The target was the MPN domain of UPF0758 protein Patl_0046 from Pseudoalteromonas atlantica.

Target sequence: VFNSAQQTKHFLIAQLRDEPNEVFGMLLLDSQHQLIKFRKMFFGTIDSASVYPRVLVKQALEDNAAAVILTHNHPSGVAEPSQADEHITARIISAMSLLDIKVLDHLVVGDGVAVSFAERGLI

Starting nanobody, numbered sequentially along the chain: EVQLVESGGGLVQPGRSLTLSCAASGFTIGDKILGWYRQAPGKQRELVAAIRDDVIFYADSVKGRFTISRDNAKNSIYLQMNSLRPEDTALYYCAIIIFYLDSEGQQDFDVYWGQGTQVTVSS

Computed backbone of the complex, before any changes:
Amino acid sequence: VFNSAQQTKHFLIAQLRDEPNEVFGMLLLDSQHQLIKFRKMFFGTIDSASVYPRVLVKQALEDNAAAVILTHNHPSGVAEPSQADEHITARIISAMSLLDIKVLDHLVVGDGVAVSFAERGLI
Amino acid sequence: EVQLVESGGGLVQPGRSLTLSCAASGFTIGDKILGWYRQAPGKQRELVAAIRDDVIFYADSVKGRFTISRDNAKNSIYLQMNSLRPEDTALYYCAIIIFYLDSEGQQDFDVYWGQGTQVTVSS
């Protein structure tokens, strides 16, 4: 289903574009990086106190994921990653690595755009 | 204080079995994520198996030969290792991931490691 970074961006833009509040989710991927499932995990104002790495790790293990792609939207429409986004992403990567789950990217979705941490060298 | 104590390692011939035990103190294992890891000489530590309530992960190299289990009454986890091979030779550790809120209200985690128990598989 996802053969390129652009396909992933288009999918996530479609899934999150019309959300009235911030949503944090993840794509769960198998060992061949094929999509297992997209899950919206946290809703409402998203900050470092409302995104729980423990919950993400447990869900990824339950879905038997080998890799994940993280995502969230900015209802303002501005897709620029914040310092808070970078901090929580680093914590999630550290937690996932203990269980050999690769975090391949984090995509921030704005109004019709998505910004990739990997393309920015932030991962 | 959190402590994990491994036991059950030893020298065995190929094809034989061992059972490793990890006794926890200072916390209840409950629904926490616990795992067995191993480190062969000159290699990186790798995840072997993980458990949260139910079994959630086995490395491909041990599937079908190793079984992780837990006993809440004894506050312990176990690794049954069957059909042992020389490449299973390693120092085996148990570990627990404990998630918490730090003093700034951000989600974080600590990993607690046992001292390890040596498994040597040779003729």

All structures were computed rather than measured, so every effect on binding is a prediction.

## Trial 1: Q107V

Gln107, in the binder's CDR3, lay against the target's Tyr52 and Pro53. The binder with Q107V was predicted to be a weaker hit than the running best, which remained the starting design. The variant had no reliable bound pose. A short, branched valine may have lacked the reach or polar tip this site needed.

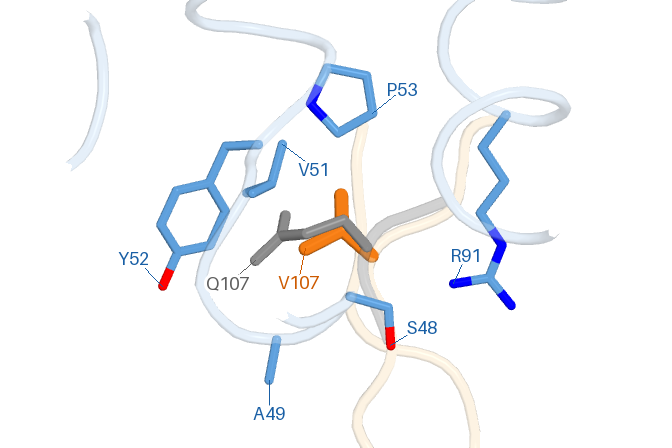
Q107V beside target Ser48, Ala49, Tyr52 and Pro53, with the old side chain gray, the new one orange and target residues blue. The close-ups each come from a single predicted structure, whose polar contacts are dashed; only those that persist from model to model count as bonds in the text.

## Trial 2: A50W, R52K and Q107L

In the binder's CDR2, Ala50 grazed target Leu99 and Arg52 rested on target Lys58, while Gln107 in CDR3 met target Tyr52 and Pro53. Together, A50W, R52K and Q107L reduced predicted affinity and were dropped. The complex could not be modelled with confidence. Crowding by tryptophan and loss of the glutamine amide were both plausible causes.

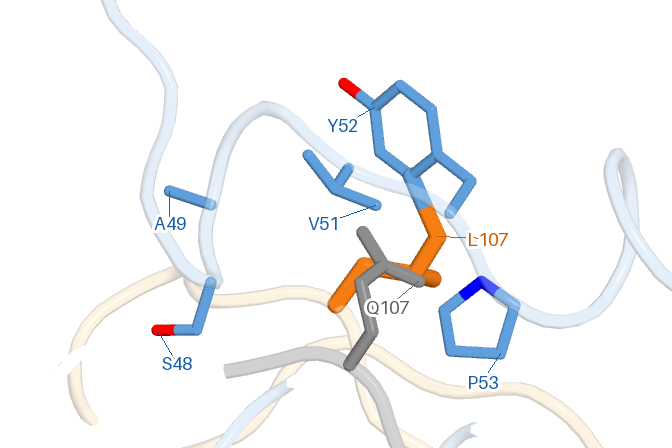
Q107L with target Ser48, Ala49, Tyr52 and Pro53.

## Trial 3: F57V

The binder's Phe57, in CDR2, made no consistent contact with the target. The F57V variant's predicted grip was far tighter than before, and it became the running best. Val57 only brushed target Leu61, and the binder's framework Leu47 gained contact with target Asp100. These small changes hardly explained so large a gain, though removing the ring may have let the surrounding surface seat better.

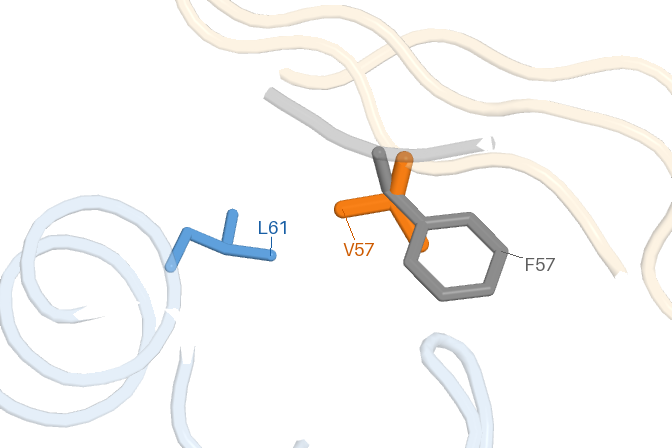
F57V beside target Leu61.

## Trial 4: A50R

A50R put a long, charged side chain where the binder's alanine had lightly touched target Leu99. The modelled hold became far looser, and the edit was discarded. No dependable pose emerged. As with the earlier tryptophan, there was probably too little room, and burying a charge beside leucine would have added to the cost.

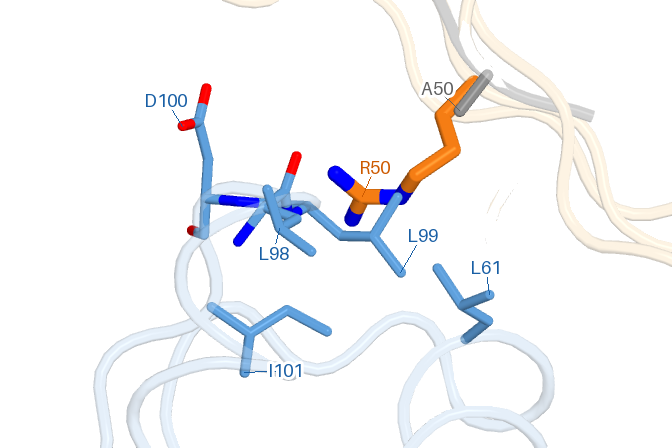
A50R laid onto the earlier design's pose, near target Leu61, Leu98, Leu99 and Asp100.

## Trial 5: I33L

Ile33, in the binder's CDR1, sat against target Leu99. With I33L, the binder was predicted to be a comparable hit to the running best, and isoleucine stayed. Leu33 kept the same contact. Binder Arg52 moved away from the like charge of target Lys58 to touch target Arg54 and hydrogen-bond to its backbone, while binder Leu101 reached target Ala49. Either hydrophobic isomer apparently served in this background.

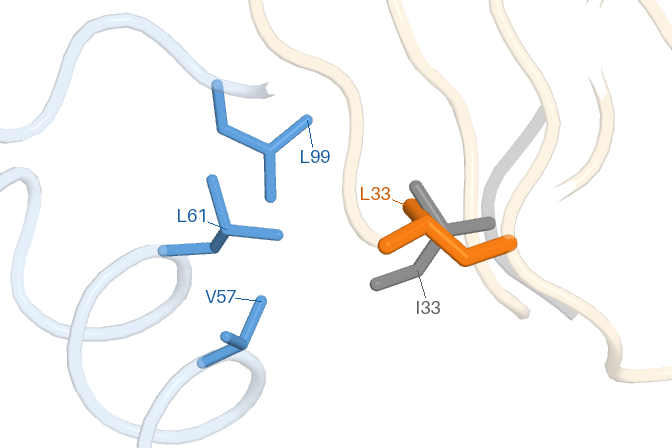
I33L with target Val57, Leu61 and Leu99.

## Trial 6: F99D, D108E and F109Q

In CDR3, Phe99 lay on target Pro53 and Arg54, Asp108 formed a salt bridge with target Arg91, and Phe109 covered target Ser94, Ala95 and Leu98. Combining F99D, D108E and F109Q sharply reduced computed affinity, and none was kept. The binder's placement became uncertain. Trading two aromatic rings for polar groups probably stripped away hydrophobic packing, although the longer acid at 108 could also have contributed.

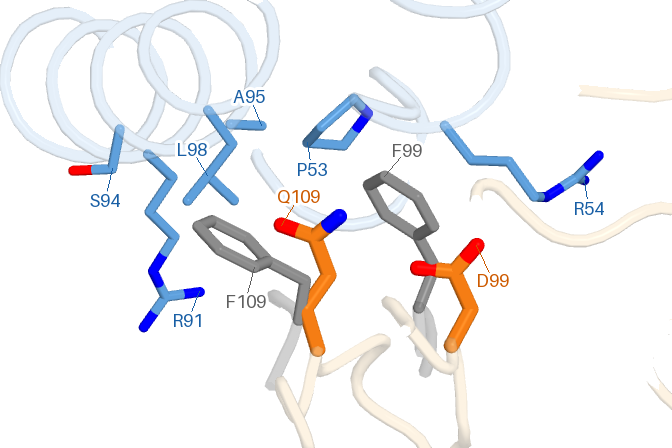
F109Q and F99D laid onto the earlier design's pose, with target Pro53, Arg54, Ser94, Ala95 and Leu98.

## Trial 7: G105W

The binder's Gly105, in CDR3, made only glancing contact with target Ala49. The G105W variant's predicted grip was far looser than before, so glycine remained. Tryptophan added no real packing. Binder Leu101 gained contact with target Arg54, but target Ser48 lost both its contact with binder Gln106 and its backbone hydrogen bond to binder Gln107. The loop may have needed glycine's small size or flexibility to lie correctly.

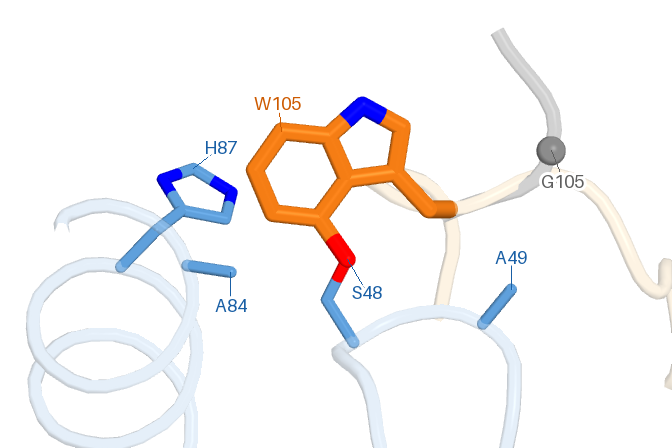
G105W near target Ser48, Ala49, Ala84 and His87.

## Trial 8: V55M and Q106Y

V55M altered a CDR2 valine touching target Leu61 and Glu62, and Q106Y a CDR3 glutamine touching target Ser48. The modelled hold tightened, and both edits entered the running best.

Met55 kept the valine's partners, while Tyr106 spanned target Ser48 and Ala49. Binder Gln107 left those two residues for target Arg54, hydrogen-bonding to its backbone, and binder Phe99 gained target Ala95. The larger side chains may have improved the fit, though this trial alone could not separate their effects.

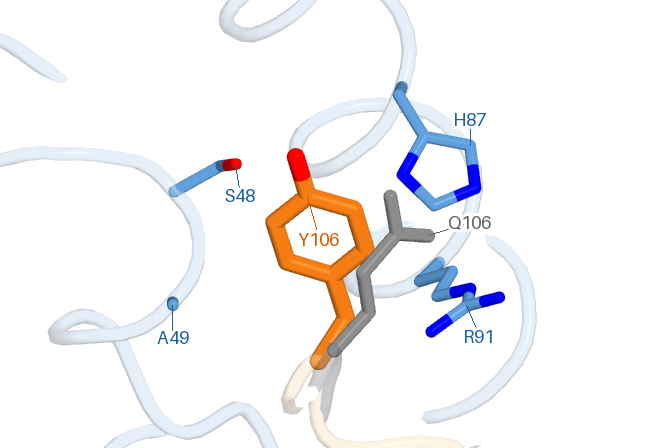
Q106Y with target Ser48, Ala49, His87 and Arg91.

## Trial 9: R52E and Q107Y

Binder Arg52 touched target Lys58 and Leu61, close to the positive charges of both Lys58 and Arg54. Binder Gln107 lay along target Tyr52, Pro53 and Arg54, bonding to the last one's backbone. The binder with R52E and Q107Y was predicted to be a far weaker hit than the running best and was set aside.

The loss came despite new salt bridges from binder Glu52 to target Arg54 and from binder Asp53 to target Lys58. Tyr107 hydrogen-bonded to target Tyr52 but gave up the Arg54 backbone bond, which may have mattered more than the improved charge pairing.

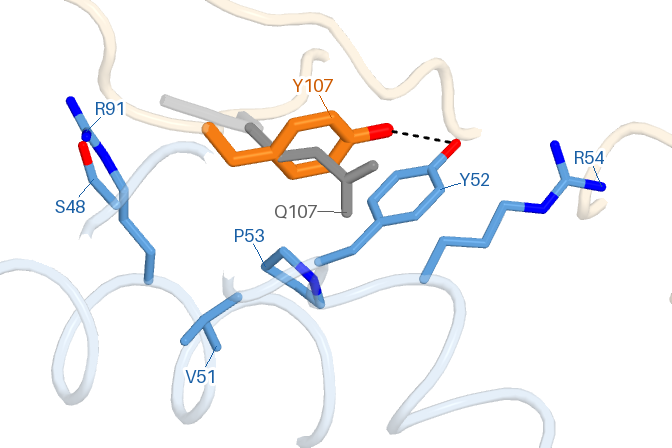
Q107Y with target Tyr52, Pro53, Arg54 and Arg91.

## Trial 10: I97M and Q107F

In CDR3, Ile97 rested on target Leu98, and Gln107 held the target's Tyr52 to Arg54 stretch. I97M with Q107F was strongly affinity-reducing in the modelled complex, and neither was retained. Met97 added target Ala95, while Phe107 touched target Ala49, Tyr52 and Pro53. A phenyl ring cannot replace glutamine's hydrogen bond to the Arg54 backbone, which offered one explanation, though methionine's share was unknown.

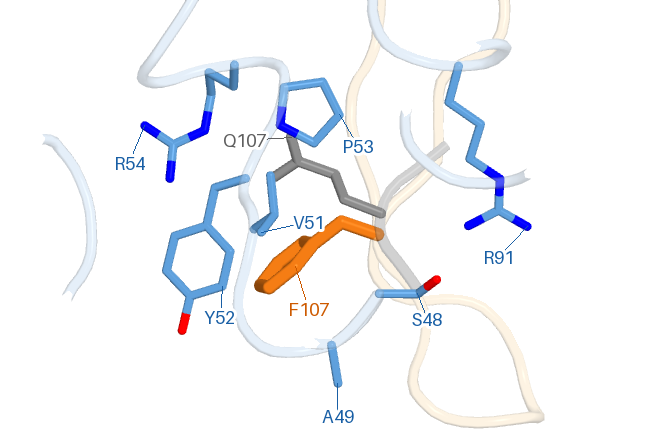
Q107F with target Ala49, Tyr52, Pro53 and Arg54.

## Trial 11: F99Q and Q107Y

The binder's Phe99 and Gln107 shared target Pro53 and Arg54, with Phe99 also reaching target Ala95. With F99Q and Q107Y, the predicted grip was far looser, leaving the running best unchanged. There was no trustworthy pose to inspect. The pair probably removed both a hydrophobic anchor and a well-placed amide from the same patch.

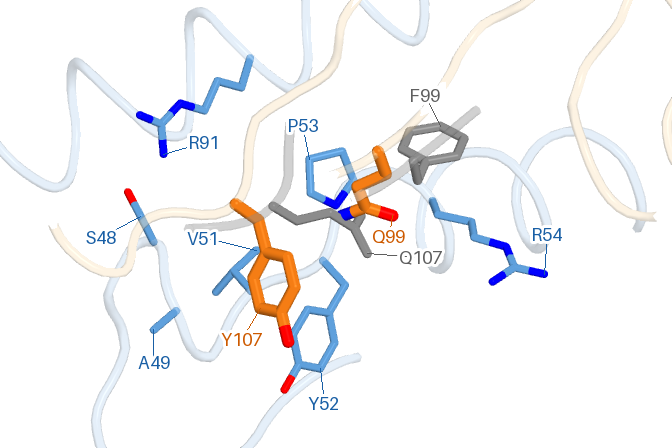
Q107Y and F99Q laid onto the earlier design's pose, with target Tyr52, Pro53, Arg54 and Arg91.

## Trial 12: R52S, G105K and D108S

R52S, G105K and D108S replaced the binder's arginine on target Lys58 and Leu61, its glycine near target Ala49, and its aspartate paired with target Arg91. The computed hold was far looser, and the set was rejected.

Ser52 scarcely reached its neighbours, and Lys105 found no stable partner. Ser108 still hydrogen-bonded to target Arg91, but that arginine lost its salt bridges to both binder positions 108 and 102. Lost charge pairing was a likely cause, as was replacing Gly105.

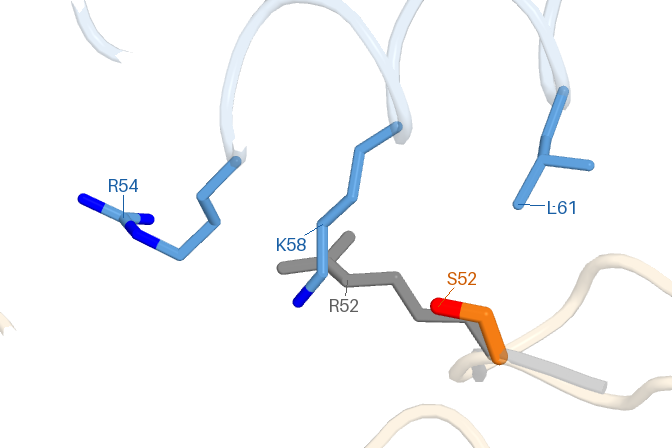
R52S with target Arg54, Lys58 and Leu61.

## Trial 13: I33L and Y106L

Binder Ile33 touched target Leu99, and binder Tyr106 covered target Ser48 and Ala49. With I33L and Y106L, the binder was a weaker predicted hit than the running best and was not carried forward. Leu33 preserved its contact, but Leu106 lost the tyrosine's packing and offered only a backbone hydrogen bond to target Arg91. Leucine may have suited this partly polar site poorly, although either edit could have been responsible.

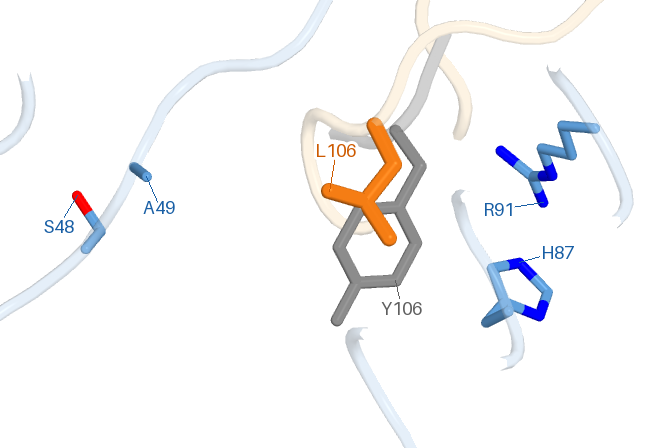
Y106L with target Ser48, Ala49, His87 and Arg91.

## Trial 14: Y106Q

Y106Q restored the binder's glutamine in place of the ring lying on target Ser48 and Ala49. The change lowered predicted affinity, so tyrosine stayed. Gln106 touched only Ser48. Binder Phe99 lost target Ala95, binder Asp102 lost its salt bridge to target Arg91, and binder Gln107 lost its bond to the target's Arg54 backbone. Tyrosine therefore helped in this background, perhaps by positioning the rest of CDR3.

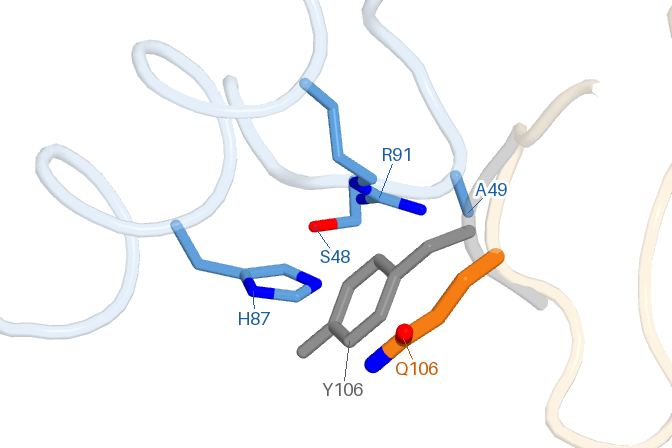
Y106Q with target Ser48, Ala49, His87 and Arg91.

## Trial 15: I33L

I33L again changed the isoleucine against target Leu99, now in a binder carrying Met55 and Tyr106. The variant's modelled grip was looser than before, and it was dropped. Leu33 still met Leu99, so the local contact did not explain the result. CDR3 shifted: Leu101 and Gln107 gained contacts with target Ala49, while Tyr106 lost that residue and Phe99 lost target Ala95. The effect of this once neutral edit apparently depended on the rest of the binder.

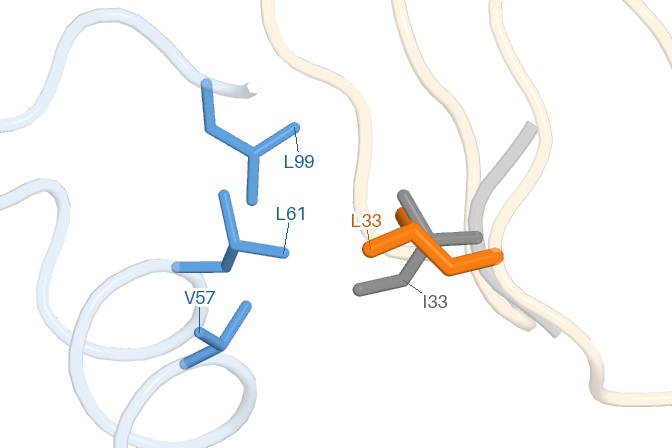
I33L beside target Val57, Leu61 and Leu99.

## Trial 16: I97W

I97W enlarged the CDR3 side chain resting on target Leu98. The predicted effect was a looser hold, and isoleucine was retained. Trp97 reached target Ala95, Leu98 and Leu99, but binder Phe99 lost Ala95 and binder Asp102 lost its salt bridge to target Arg91. The bulky ring seemed to win its contacts at the expense of other CDR3 residues.

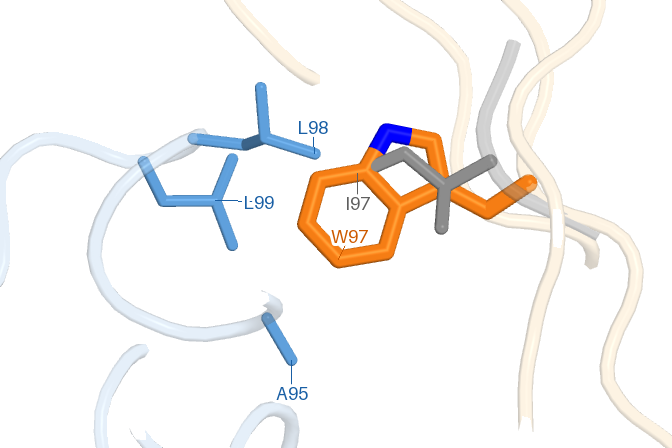
I97W with target Ala95, Leu98 and Leu99.

## Trial 17: I33L, R52I and Y106Q

Binder Ile33 met target Leu99, binder Arg52 sat close to the positive target residues Arg54 and Lys58, and binder Tyr106 covered target Ser48 and Ala49. The binder with I33L, R52I and Y106Q was predicted to be a stronger hit than the running best and replaced it.

Leu33 kept its partner, Ile52 lay against target Arg54 and Lys58, and Gln106 hydrogen-bonded to target Ser48 and His87. Target Arg54 also gained a salt bridge with binder Asp53 and a hydrogen bond with the backbone of binder Asp31. Since I33L and Y106Q had each lost alone against the same design, R52I was the likeliest driver, perhaps by removing repulsion while preserving packing. It was never tested alone, however, and the edits may have depended on one another.

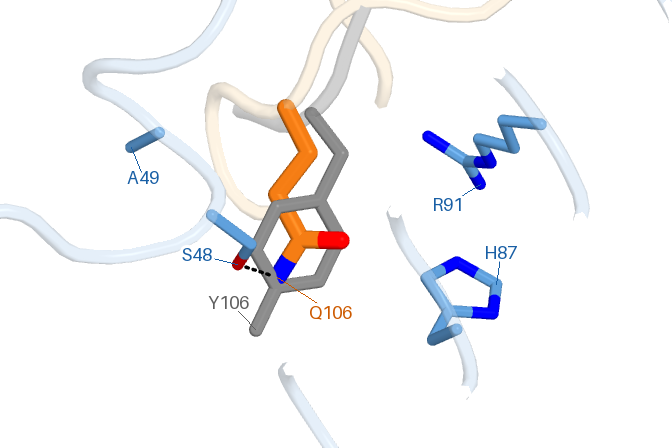
Y106Q beside target Ser48, Ala49, His87 and Arg91.

## The overall best and what the target favored

The design from trial 17 was the best overall, with far stronger predicted binding than the start. It carried I33L, R52I, V55M and F57V, with position 106 back at glutamine.

Final sequence: EVQLVESGGGLVQPGRSLTLSCAASGFTIGDKLLGWYRQAPGKQRELVAAIIDDMIVYADSVKGRFTISRDNAKNSIYLQMNSLRPEDTALYYCAIIIFYLDSEGQQDFDVYWGQGTQVTVSS

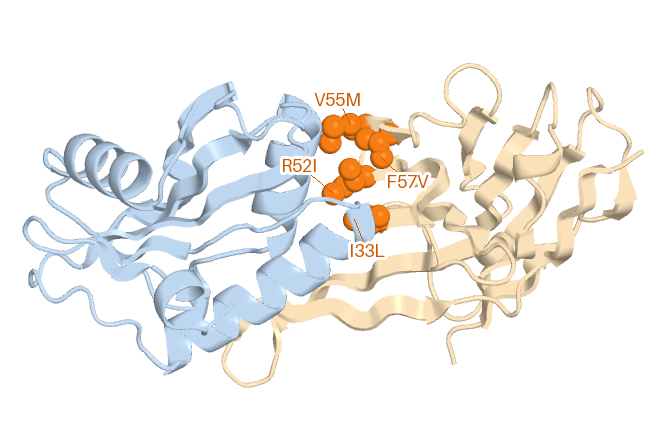
The final complex, with the target pale blue, the binder pale orange and side chains that differ from the start as orange spheres.

The predictions favored hydrophobic cover for the target helix bearing Ala95, Leu98 and Leu99. The binder supplied it through Leu33, Leu47, Ile97, Phe99, Phe109 and Val111, with Tyr37 hydrogen-bonding to the Leu98 backbone. Near target Leu61, they favored valine over phenylalanine at binder position 57, the only gain traced to a lone new edit, and accommodated methionine at 55.

Around the target's positive residues, the favored arrangement was an uncharged, aliphatic side chain at binder position 52, Asp53 facing target Arg54 and Lys58, and Asp102 and Asp108 facing target Arg91. Binder position 106 took tyrosine or glutamine depending on the other edits. Position 107 appeared to need glutamine, since every variant replacing it lost, though only valine was tried alone.

The predictions argued against bulky side chains at binder positions 50, 97 and 105. On the less direct evidence of combined edits, they also argued against polar replacements for Phe99 or Phe109 and against removing the charge at 108. New contacts tended not to pay when they displaced the packing and hydrogen bonds that CDR3 already made.